The target is a HIT family protein from Macrococcus.

Target sequence: MCIFCDEIKPNQIIYETHHFKVVFDINPEQEGHILLISKKHYLNYLELPDEVVLDLIQLERKLIQILESDMNIFGISLIRNNGRVMDDGTHFHEHIIPRYESDGFWDEDPTNMVAFDFERFIALLNS

Starting minibinder: HKRPMTERQAYKAVVALNSGLGLRKAGVLSAEQLREVVEEAREKMRDHELTPEQREAIEAAIDDALAELRK

Predicted starting complex, target first:
């Protein structure tokens, strides 16, 4: 069903807020890759109530302070995979990924080009 | 026949092993979970053609993880 609902072990949780669990990603992009996982089973960022969004933003700021100021980490990427790019069998989560100088993080081999319908998007936005 | 392992793939393999070892030492990963990390790395090595530098880096990280598992 959902691995974040059913399979997070208590010893994996390094911190909690009212609405989020904090764990390390076991398939990390970088050493120190963290997941902020919502306690409730939201399937999209749009489902988060305002109080949950505020909790998330405060947690992000706390982690940035620790990582950049206290641990002297070079930088941080905050990534929310929303929609169909969110992994199957999960629920709402955010990646906090430590970045290192010249880490090559954005080096990818593009294999798929999908045209974006700009006219339709602009019309929808202004309707 | 095998595809060459990309530099990104080799980097991630070492990152996964180092992170698994660090998490095991920190008490947030079980020994069984660390064995799974090692086995996944070995599978990737079997599935790809590696340069000597890539092989050396991944094997060293595996050796460190195995040393931790023996404690």
């Amino acid at each position: 069903m959902c691995i974040f609902c059913d399979e997070i072990k208590p010893n994996q949780i390094i911190y909690e807020t009212h609405h989020f669990k904090v764990v390390f990603d076991i398939n990390p992009e970088q050493e120190g890759h963290i997941l902020l996982i919502s306690k409730k089973h939201y399937l999209n960022y749009l489902e988060l109530p305002d109080e949950v969004v505020l909790d998330l933003i405060q947690l992000e700021r706390k982690l940035i302070q620790i990582l950049e100021s206290d641990m002297n980490i070079f930088g941080i990427s905050l990534i929310r995979n929303n929609g169909r790019v969110m992994d199957d069998g999960t629920h709402f989560h955010e990646h906090i990924i430590p970045r290192y100088e010249s880490d090559g993080f954005w080096d990818e081999d593009p294999t798929n080009m999908v045209a974006f319908d700009f006219e339709r998007f602009i019309a929808l936005l202004n309707s | 026949h095998k595809r060459p392992m990309t530099e990104r793939q080799a980097y991630k393999a070492v990152v996964a092993l180092n992170s698994g070892l660090g998490l095991r030492k920190a008490g947030v990963l079980s020994a069984e979970q660390l064995r799974e990390v090692v086995e996944e790395a070995r599978e990737k090595m079997r599935d790809h053609e590696l340069t000597p530098e890539q092989r050396e880096a991944i094997e060293a990280a595996i050796d460190d993880a195995l040393a931790e598992l023996r404690k």

All structures and binding outcomes here are computational predictions, and none was measured.

## Round 1

R8P, G27K and L29E were tried together. Binder R8, in helix 1, formed a salt bridge with target E29, while binder loop residues G27 and L29 grazed target N11. The predicted effect was negative, and no reliable pose emerged. Proline cannot form the bridge and may have strained the helix, though no mutation was isolated.

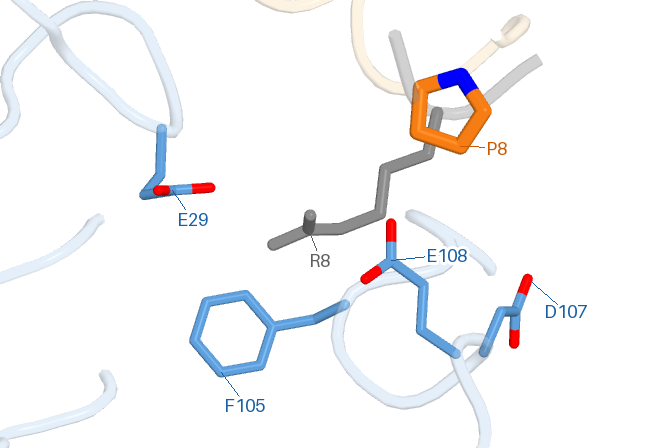
R8P near target E29, F105, D107 and E108, with the old side chain gray, the new one orange and target residues blue. The close-ups each come from a single predicted structure, whose polar contacts are dashed; the text goes by what most predictions agree on, which may be fewer bonds.

## Round 2

S19V changed a helix 1 serine lying lightly against target P28 and E31. It was expected to reduce affinity. The binder's placement became uncertain, perhaps because a branched, nonpolar side chain fitted poorly beside the glutamate.

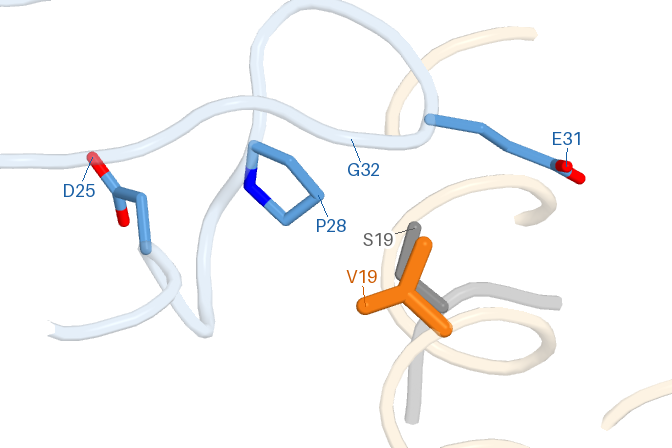
S19V near target P28 and E31.

## Round 3

Y11F, V15L and L23D altered helix 1. Y11 hydrogen-bonded to target Q30, V15 rested on target P28, Q30 and E31, and L23 lay against target F24. This variant was inferior by the score and had no dependable pose. Losing the hydroxyl, enlarging the valine or putting charge against an aromatic ring could each have contributed.

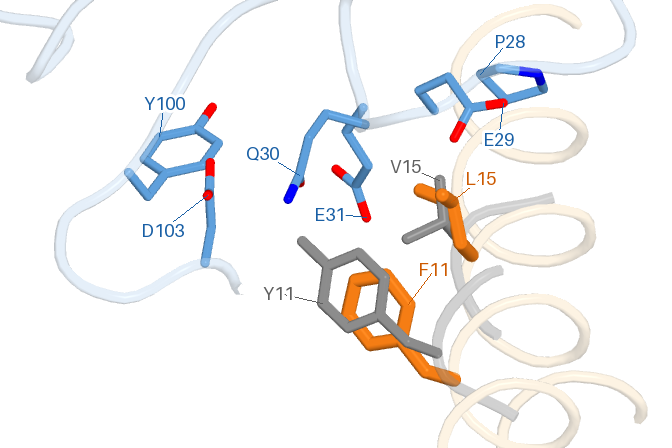
V15L and Y11F near target P28, Q30 and E31.

## Round 4

K12A shortened a helix 1 lysine that lay along target E29 and paired with its charge. The mutation was predicted to be deleterious. The model no longer placed the binder convincingly, probably because alanine offered neither the charge nor the reach.

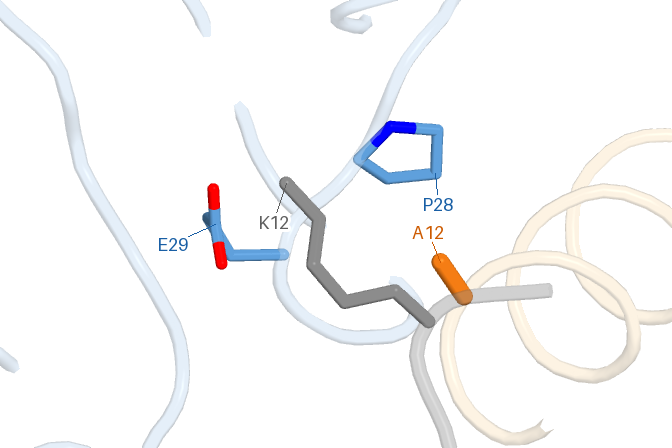
K12A near target P28 and E29.

## Round 5

Y11W replaced the binder tyrosine that met target Q30. The predicted effect was strongly positive, making this the best design so far. The pose shifted: W11 hydrogen-bonded to the backbone of target E29 and lay across target P110, T111, N112 and M113. Binder R8 gained target P110 and the F105 backbone, and binder E7 reached target D109. The indole, a broad ring with a hydrogen-bond donor, seemed to anchor helix 1 between these loop segments.

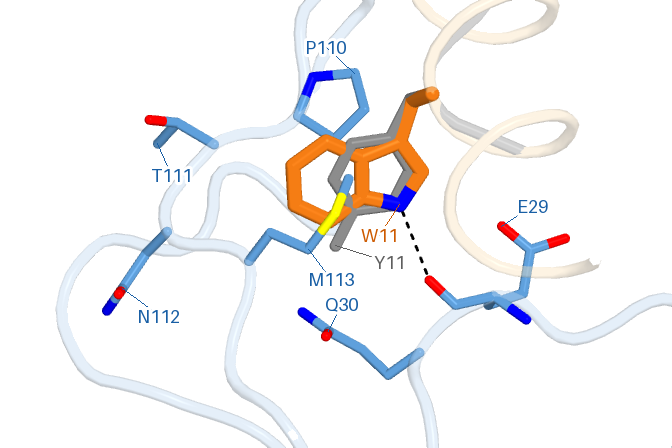
Y11W near target E29 and P110 to M113, with the old binder laid onto the new pose.

## Round 6

R8M, W11Y, A16L and G22A came next. Binder R8 held target E29, P110 and the F105 and D107 backbone, and W11 covered target P110 to M113. A16 skimmed target I26 and P28, and G22 skimmed target F118. The set was expected to hurt badly. No credible pose remained, plausibly because the indole and the arginine were removed together.

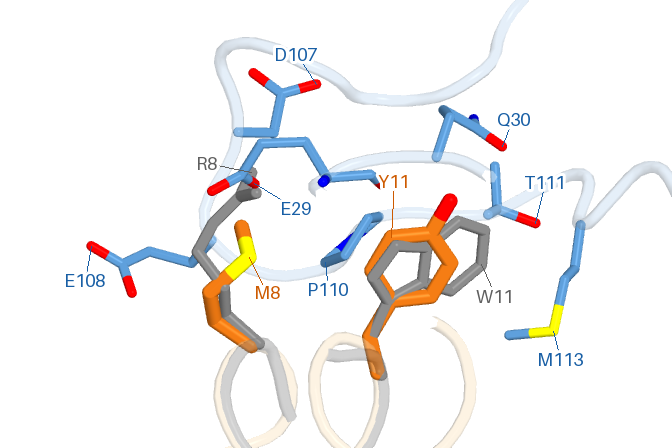
R8M and W11Y near target E29, D107, P110 and M113, with the variant laid onto the earlier pose.

## Round 7

This round combined A16S, L23H, V28T and K44F. Binder L23 lay against target F24 and F118, and loop residue V28 against target I122. A16 and helix 2's K44 made only glancing contacts. The variant was far inferior by the score. H23 kept only target F24, T28 moved to target I14, and F44 found no steady partner. Polar replacements probably suited this hydrophobic patch poorly.

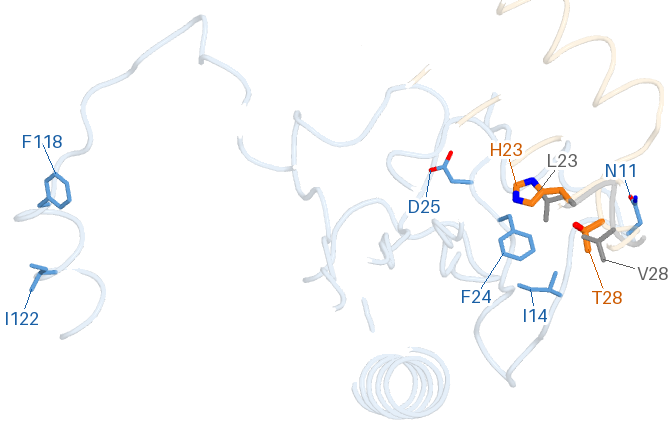
V28T and L23H near target I14, F24, F118 and I122.

## Round 8

E7Q, Q9E, N18R and S30T were introduced together. Binder E7 touched target D109, N18 touched target E31, S30 grazed target N11, and Q9 had no stable contact. The combination was expected to enhance affinity and became the best design so far.

R18 formed a salt bridge with target E31 and reached target M113, while binder V28 left target I122 and made a backbone hydrogen bond to target N11. Q7 stayed against target D109, now without a like charge. Better charge matching was a likely cause, although the individual contributions were unresolved.

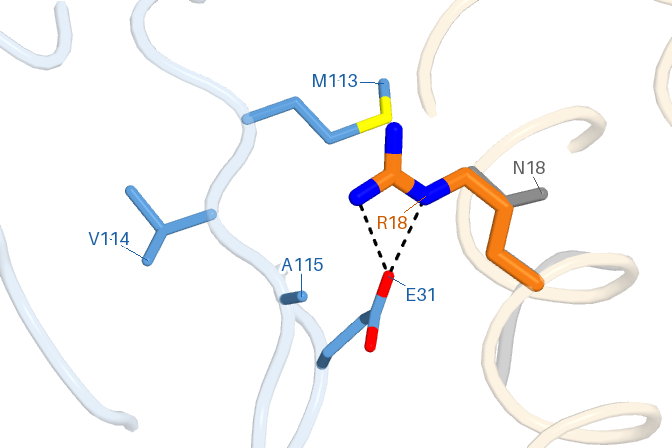
N18R near target E31 and M113.

## Round 9

R18Y, G22T and T30I changed the arginine that met target E31 and M113, plus binder residues that brushed target F118 and N11, respectively. A large loss of affinity was predicted. The pose became unreliable, possibly reflecting the lost charge pair or the poor fit of threonine in a helix.

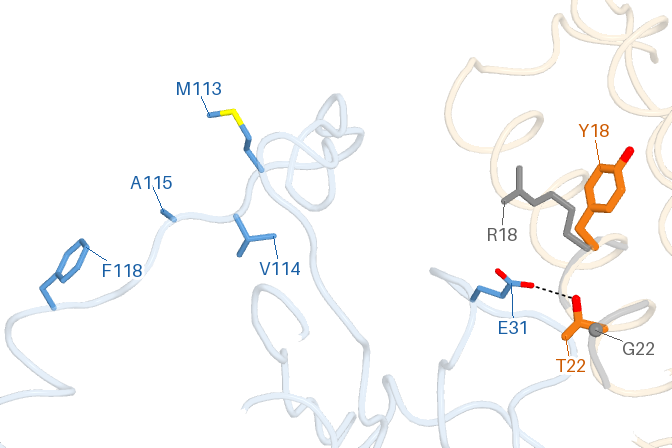
R18Y and G22T near target E31, M113 and F118.

## Round 10

G22K, K25Q and A26I altered the end of helix 1. G22 only skimmed target F118, K25 had no steady partner, and A26 touched target E119. These mutations were predicted to be beneficial, and the variant became the best design so far.

K22 lay against target F118 and took over the salt bridge to target E31 from binder R18. Binder I26 covered target F118 and E119, Q25 stayed free, and binder V28 and Q33 gained target Q12. The larger side chains probably helped by covering the F118 ring.

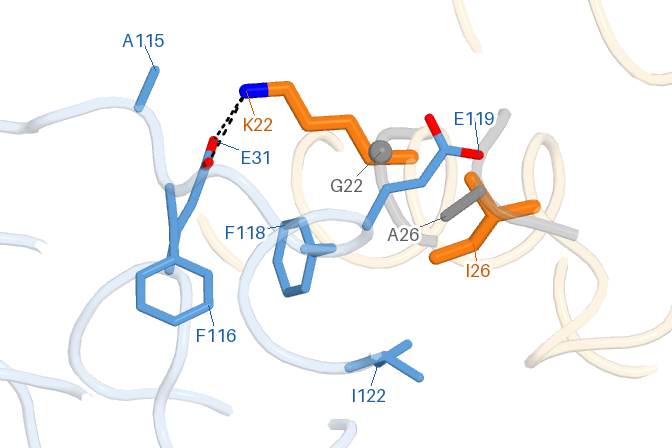
A26I and G22K near target E31, F118 and E119.

## Round 11

The mutations were R18K, S19Y and Q33M. Binder R18 rested on target M113, S19 grazed target P28, E31 and F118, and Q33, in helix 2, hydrogen-bonded to target N11 and Q12. The predicted effect was strongly negative, with no trustworthy pose. Tyrosine may have crowded position 19, where valine had also fared poorly.

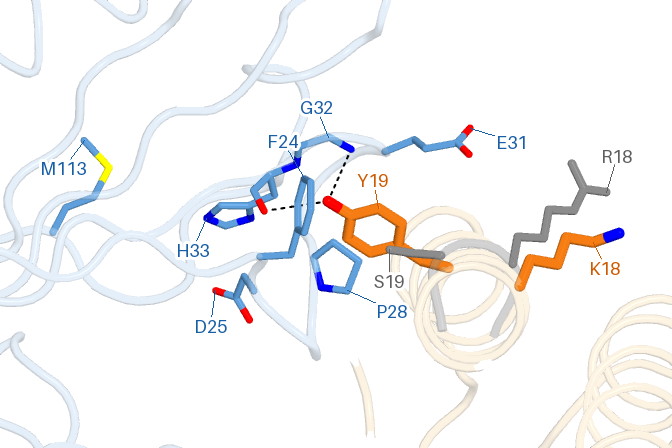
S19Y and R18K near target P28, E31 and M113.

## Round 12

Q7L, R18E and L23I changed the binder residues touching target D109, M113 and the F24/F118 pair, respectively. Together they were expected to reduce affinity sharply. L7 lost its contact, I23 kept only target F24, and E18 sat near target E31, where repulsion was likely. Binder R8 also swung toward target E108, giving up target P110 and the F105 and D107 backbone.

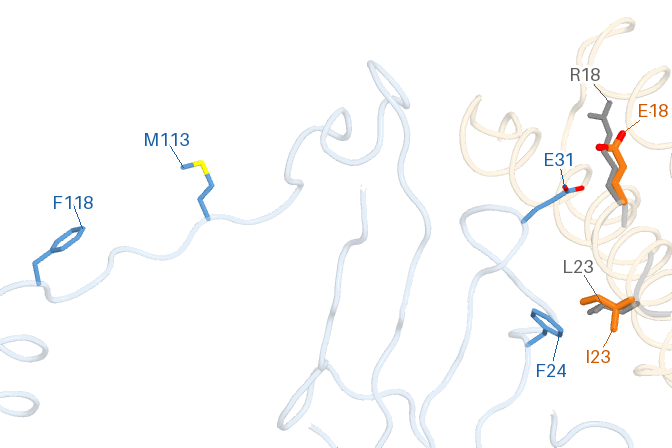
L23I and R18E near target F24, E31, M113 and F118.

## Round 13

Q7E, A16M, I26T and Q33H followed. Binder Q7 touched target D109, A16 grazed target P28, I26 covered target F118 and E119, and Q33 bonded to target N11 and Q12. By the score, the result was far inferior. E7 and T26 had no steady contacts, while M16 and H33 made only faint ones. Renewed repulsion and lost hydrophobic cover were both plausible causes.

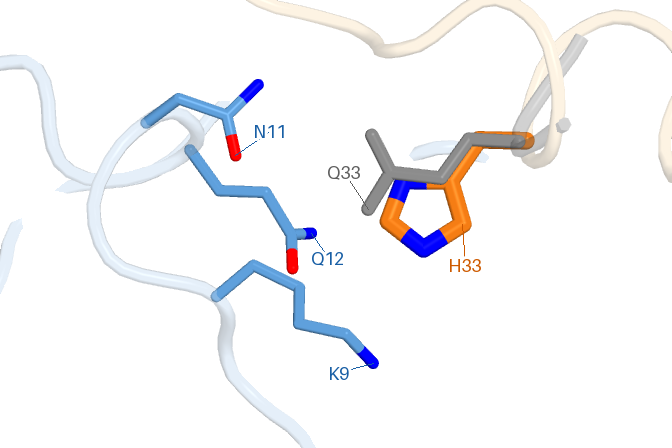
Q33H near target K9, N11 and Q12.

## Round 14

Q33V alone removed the binder amide that hydrogen-bonded to target N11 and Q12. It was predicted to be neutral and was not kept. V33 only brushed target I26, but the binder's loop gained contacts: the G27 backbone with target N11, and L29 with target Q12 and I26. These may have compensated, suggesting that the glutamine was dispensable.

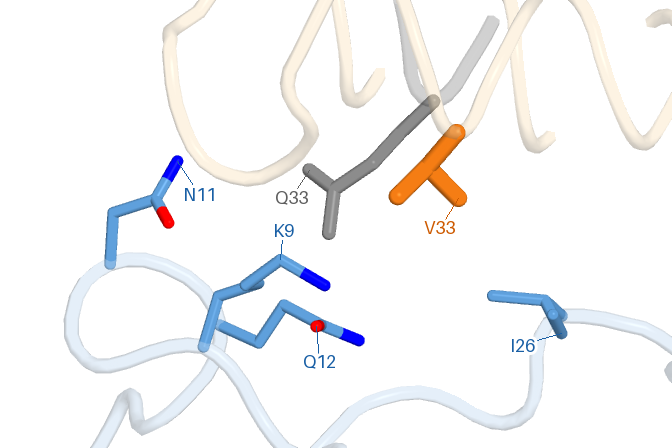
Q33V near target N11, Q12 and I26.

## Round 15

R8F, V14I and R18F made helix 1 more hydrophobic. R8 bound target E29 and the G104, F105 and D107 backbone, while V14 and R18 leaned on target M113. The trio was expected to hurt considerably. Both phenylalanines made only weak contact, I14 lost target M113, and binder W11 slipped off target P110 and T111. Phenylalanine could not supply arginine's hydrogen bonds, which probably loosened the helix.

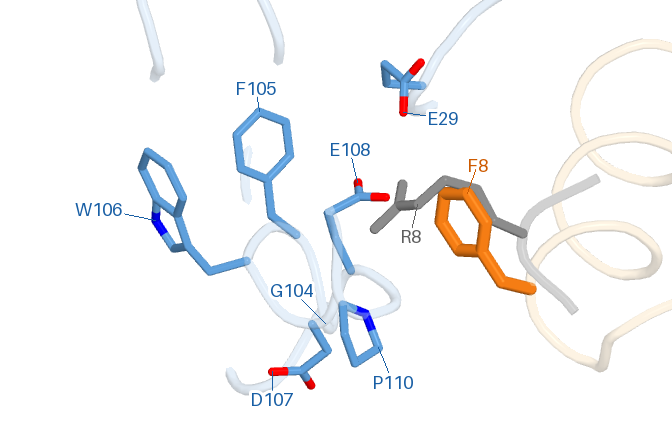
R8F near target E29, G104, F105 and D107.

## Round 16

This variant carried K12R, K22L, L23V and L29M. Binder K12 and K22 paired with target E29 and E31, respectively, K22 and L23 touched target F118, and L29 grazed target N11, Q12 and I26. The predicted effect was markedly negative. R12 kept its bridge, binder R18 picked up target E31, and M29 remained peripheral. However, L22 and V23 both left target F118, and binder R8 lost backbone bonds, either of which could explain the decline.

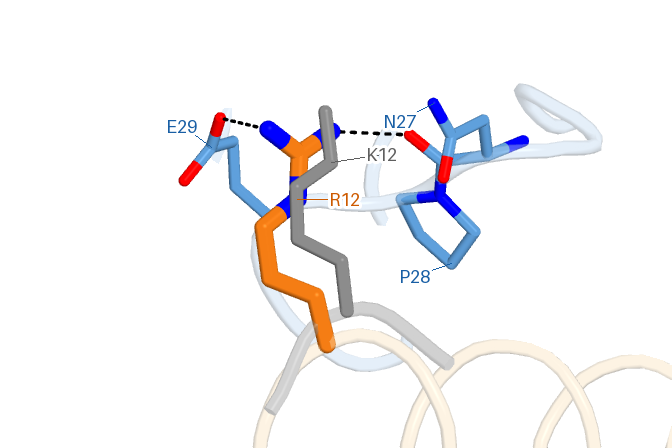
K12R near target N27, P28 and E29.

## Round 17

K22R exchanged the binder lysine that touched target F118 and paired with target E31. The score was essentially unchanged, so lysine stayed. R22 kept target F118, while binder R18 resumed the bridge to target E31. Apparently either position could supply that charge.

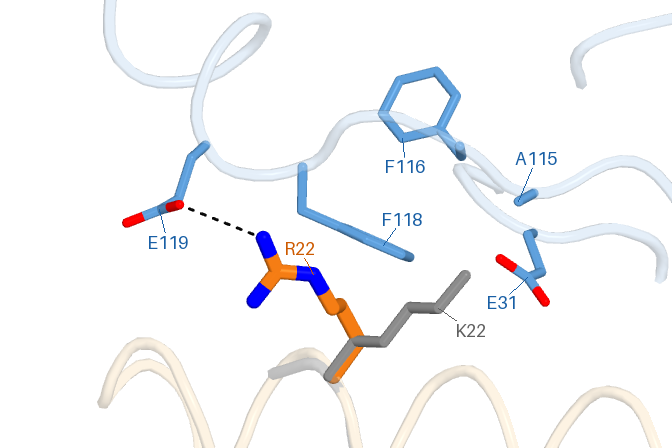
K22R near target E31 and F118.

## Round 18

V15W enlarged a binder valine nestled among target P28, Q30, E31 and M113. It was predicted to be strongly deleterious. W15 still made contact, trading target P28 for E29, but binder W11 lost its backbone hydrogen bond, K12 lost target N27, and R18 lost target M113. The bulky ring probably displaced its neighbors.

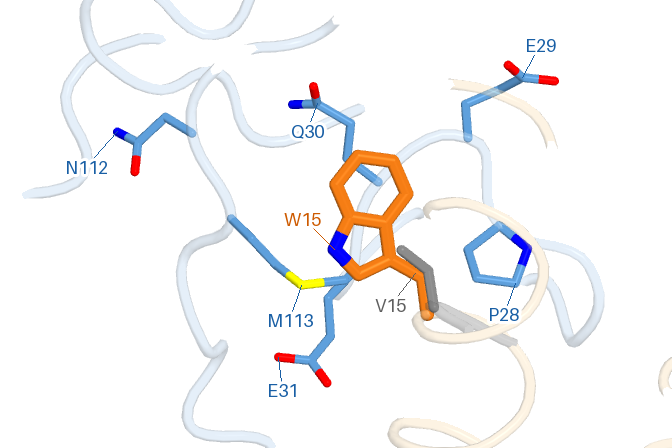
V15W near target P28 to E31 and M113.

## Round 19

R8M, A16S and L23F were combined. Binder R8 gripped target E29 and the loop from G104 to P110, A16 skimmed target I26 and P28, and L23 met target F24 and F118. Affinity was expected to fall steeply. No convincing pose was found. Losing the arginine's polar bonds was a plausible cause, though it was not tested alone.

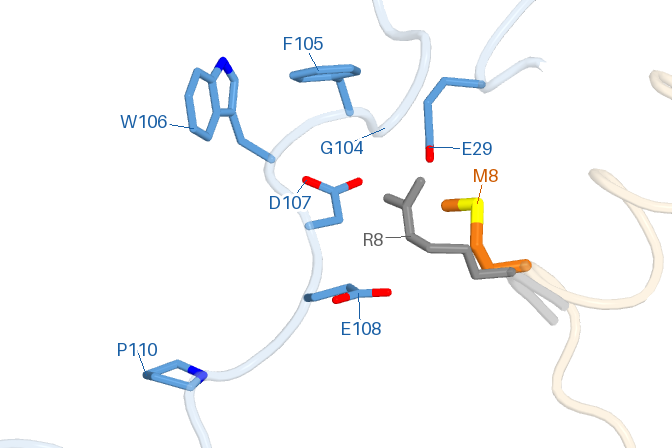
R8M near target E29, G104, F105 and D107.

## What the predictions favor

The best design overall came from round 10 and carried E7Q, Q9E, Y11W, N18R, G22K, K25Q, A26I and S30T. It was far superior to the start by the score, with a confidently predicted interface.

Final sequence: HKRPMTQREAWKAVVALRSGLKLRQIGVLTAEQLREVVEEAREKMRDHELTPEQREAIEAAIDDALAELRK

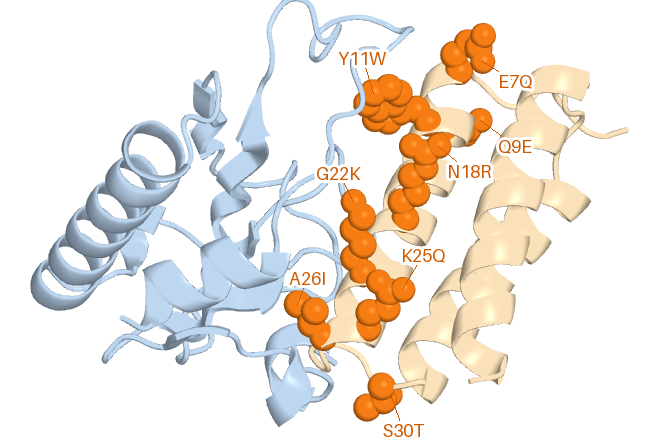
The final complex, with the target pale blue, the binder pale orange and side chains that differ from the start as orange spheres.

The predictions favor a binder that lays helix 1 along the target's acidic loops. Single mutations gave the clearest evidence: tryptophan at binder position 11 against target P110 to M113, a positive side chain at 12 for target E29, a compact valine at 15, and serine rather than valine at 19.

Grouped mutations also pointed to arginine at binder position 8 for target E29 and the nearby backbone, neutral glutamine at 7 beside target D109, and positive residues at 18 and 22 around target E31, with lysine or arginine acceptable at 22. Binder L23 and I26 provided hydrophobic cover around target F24 and F118, whereas position 33 tolerated valine. The predictions disfavor acidic residues facing target E31 or D109, extra bulk at 15 or 19, polar groups against the aromatic patch, and loss of binder R8.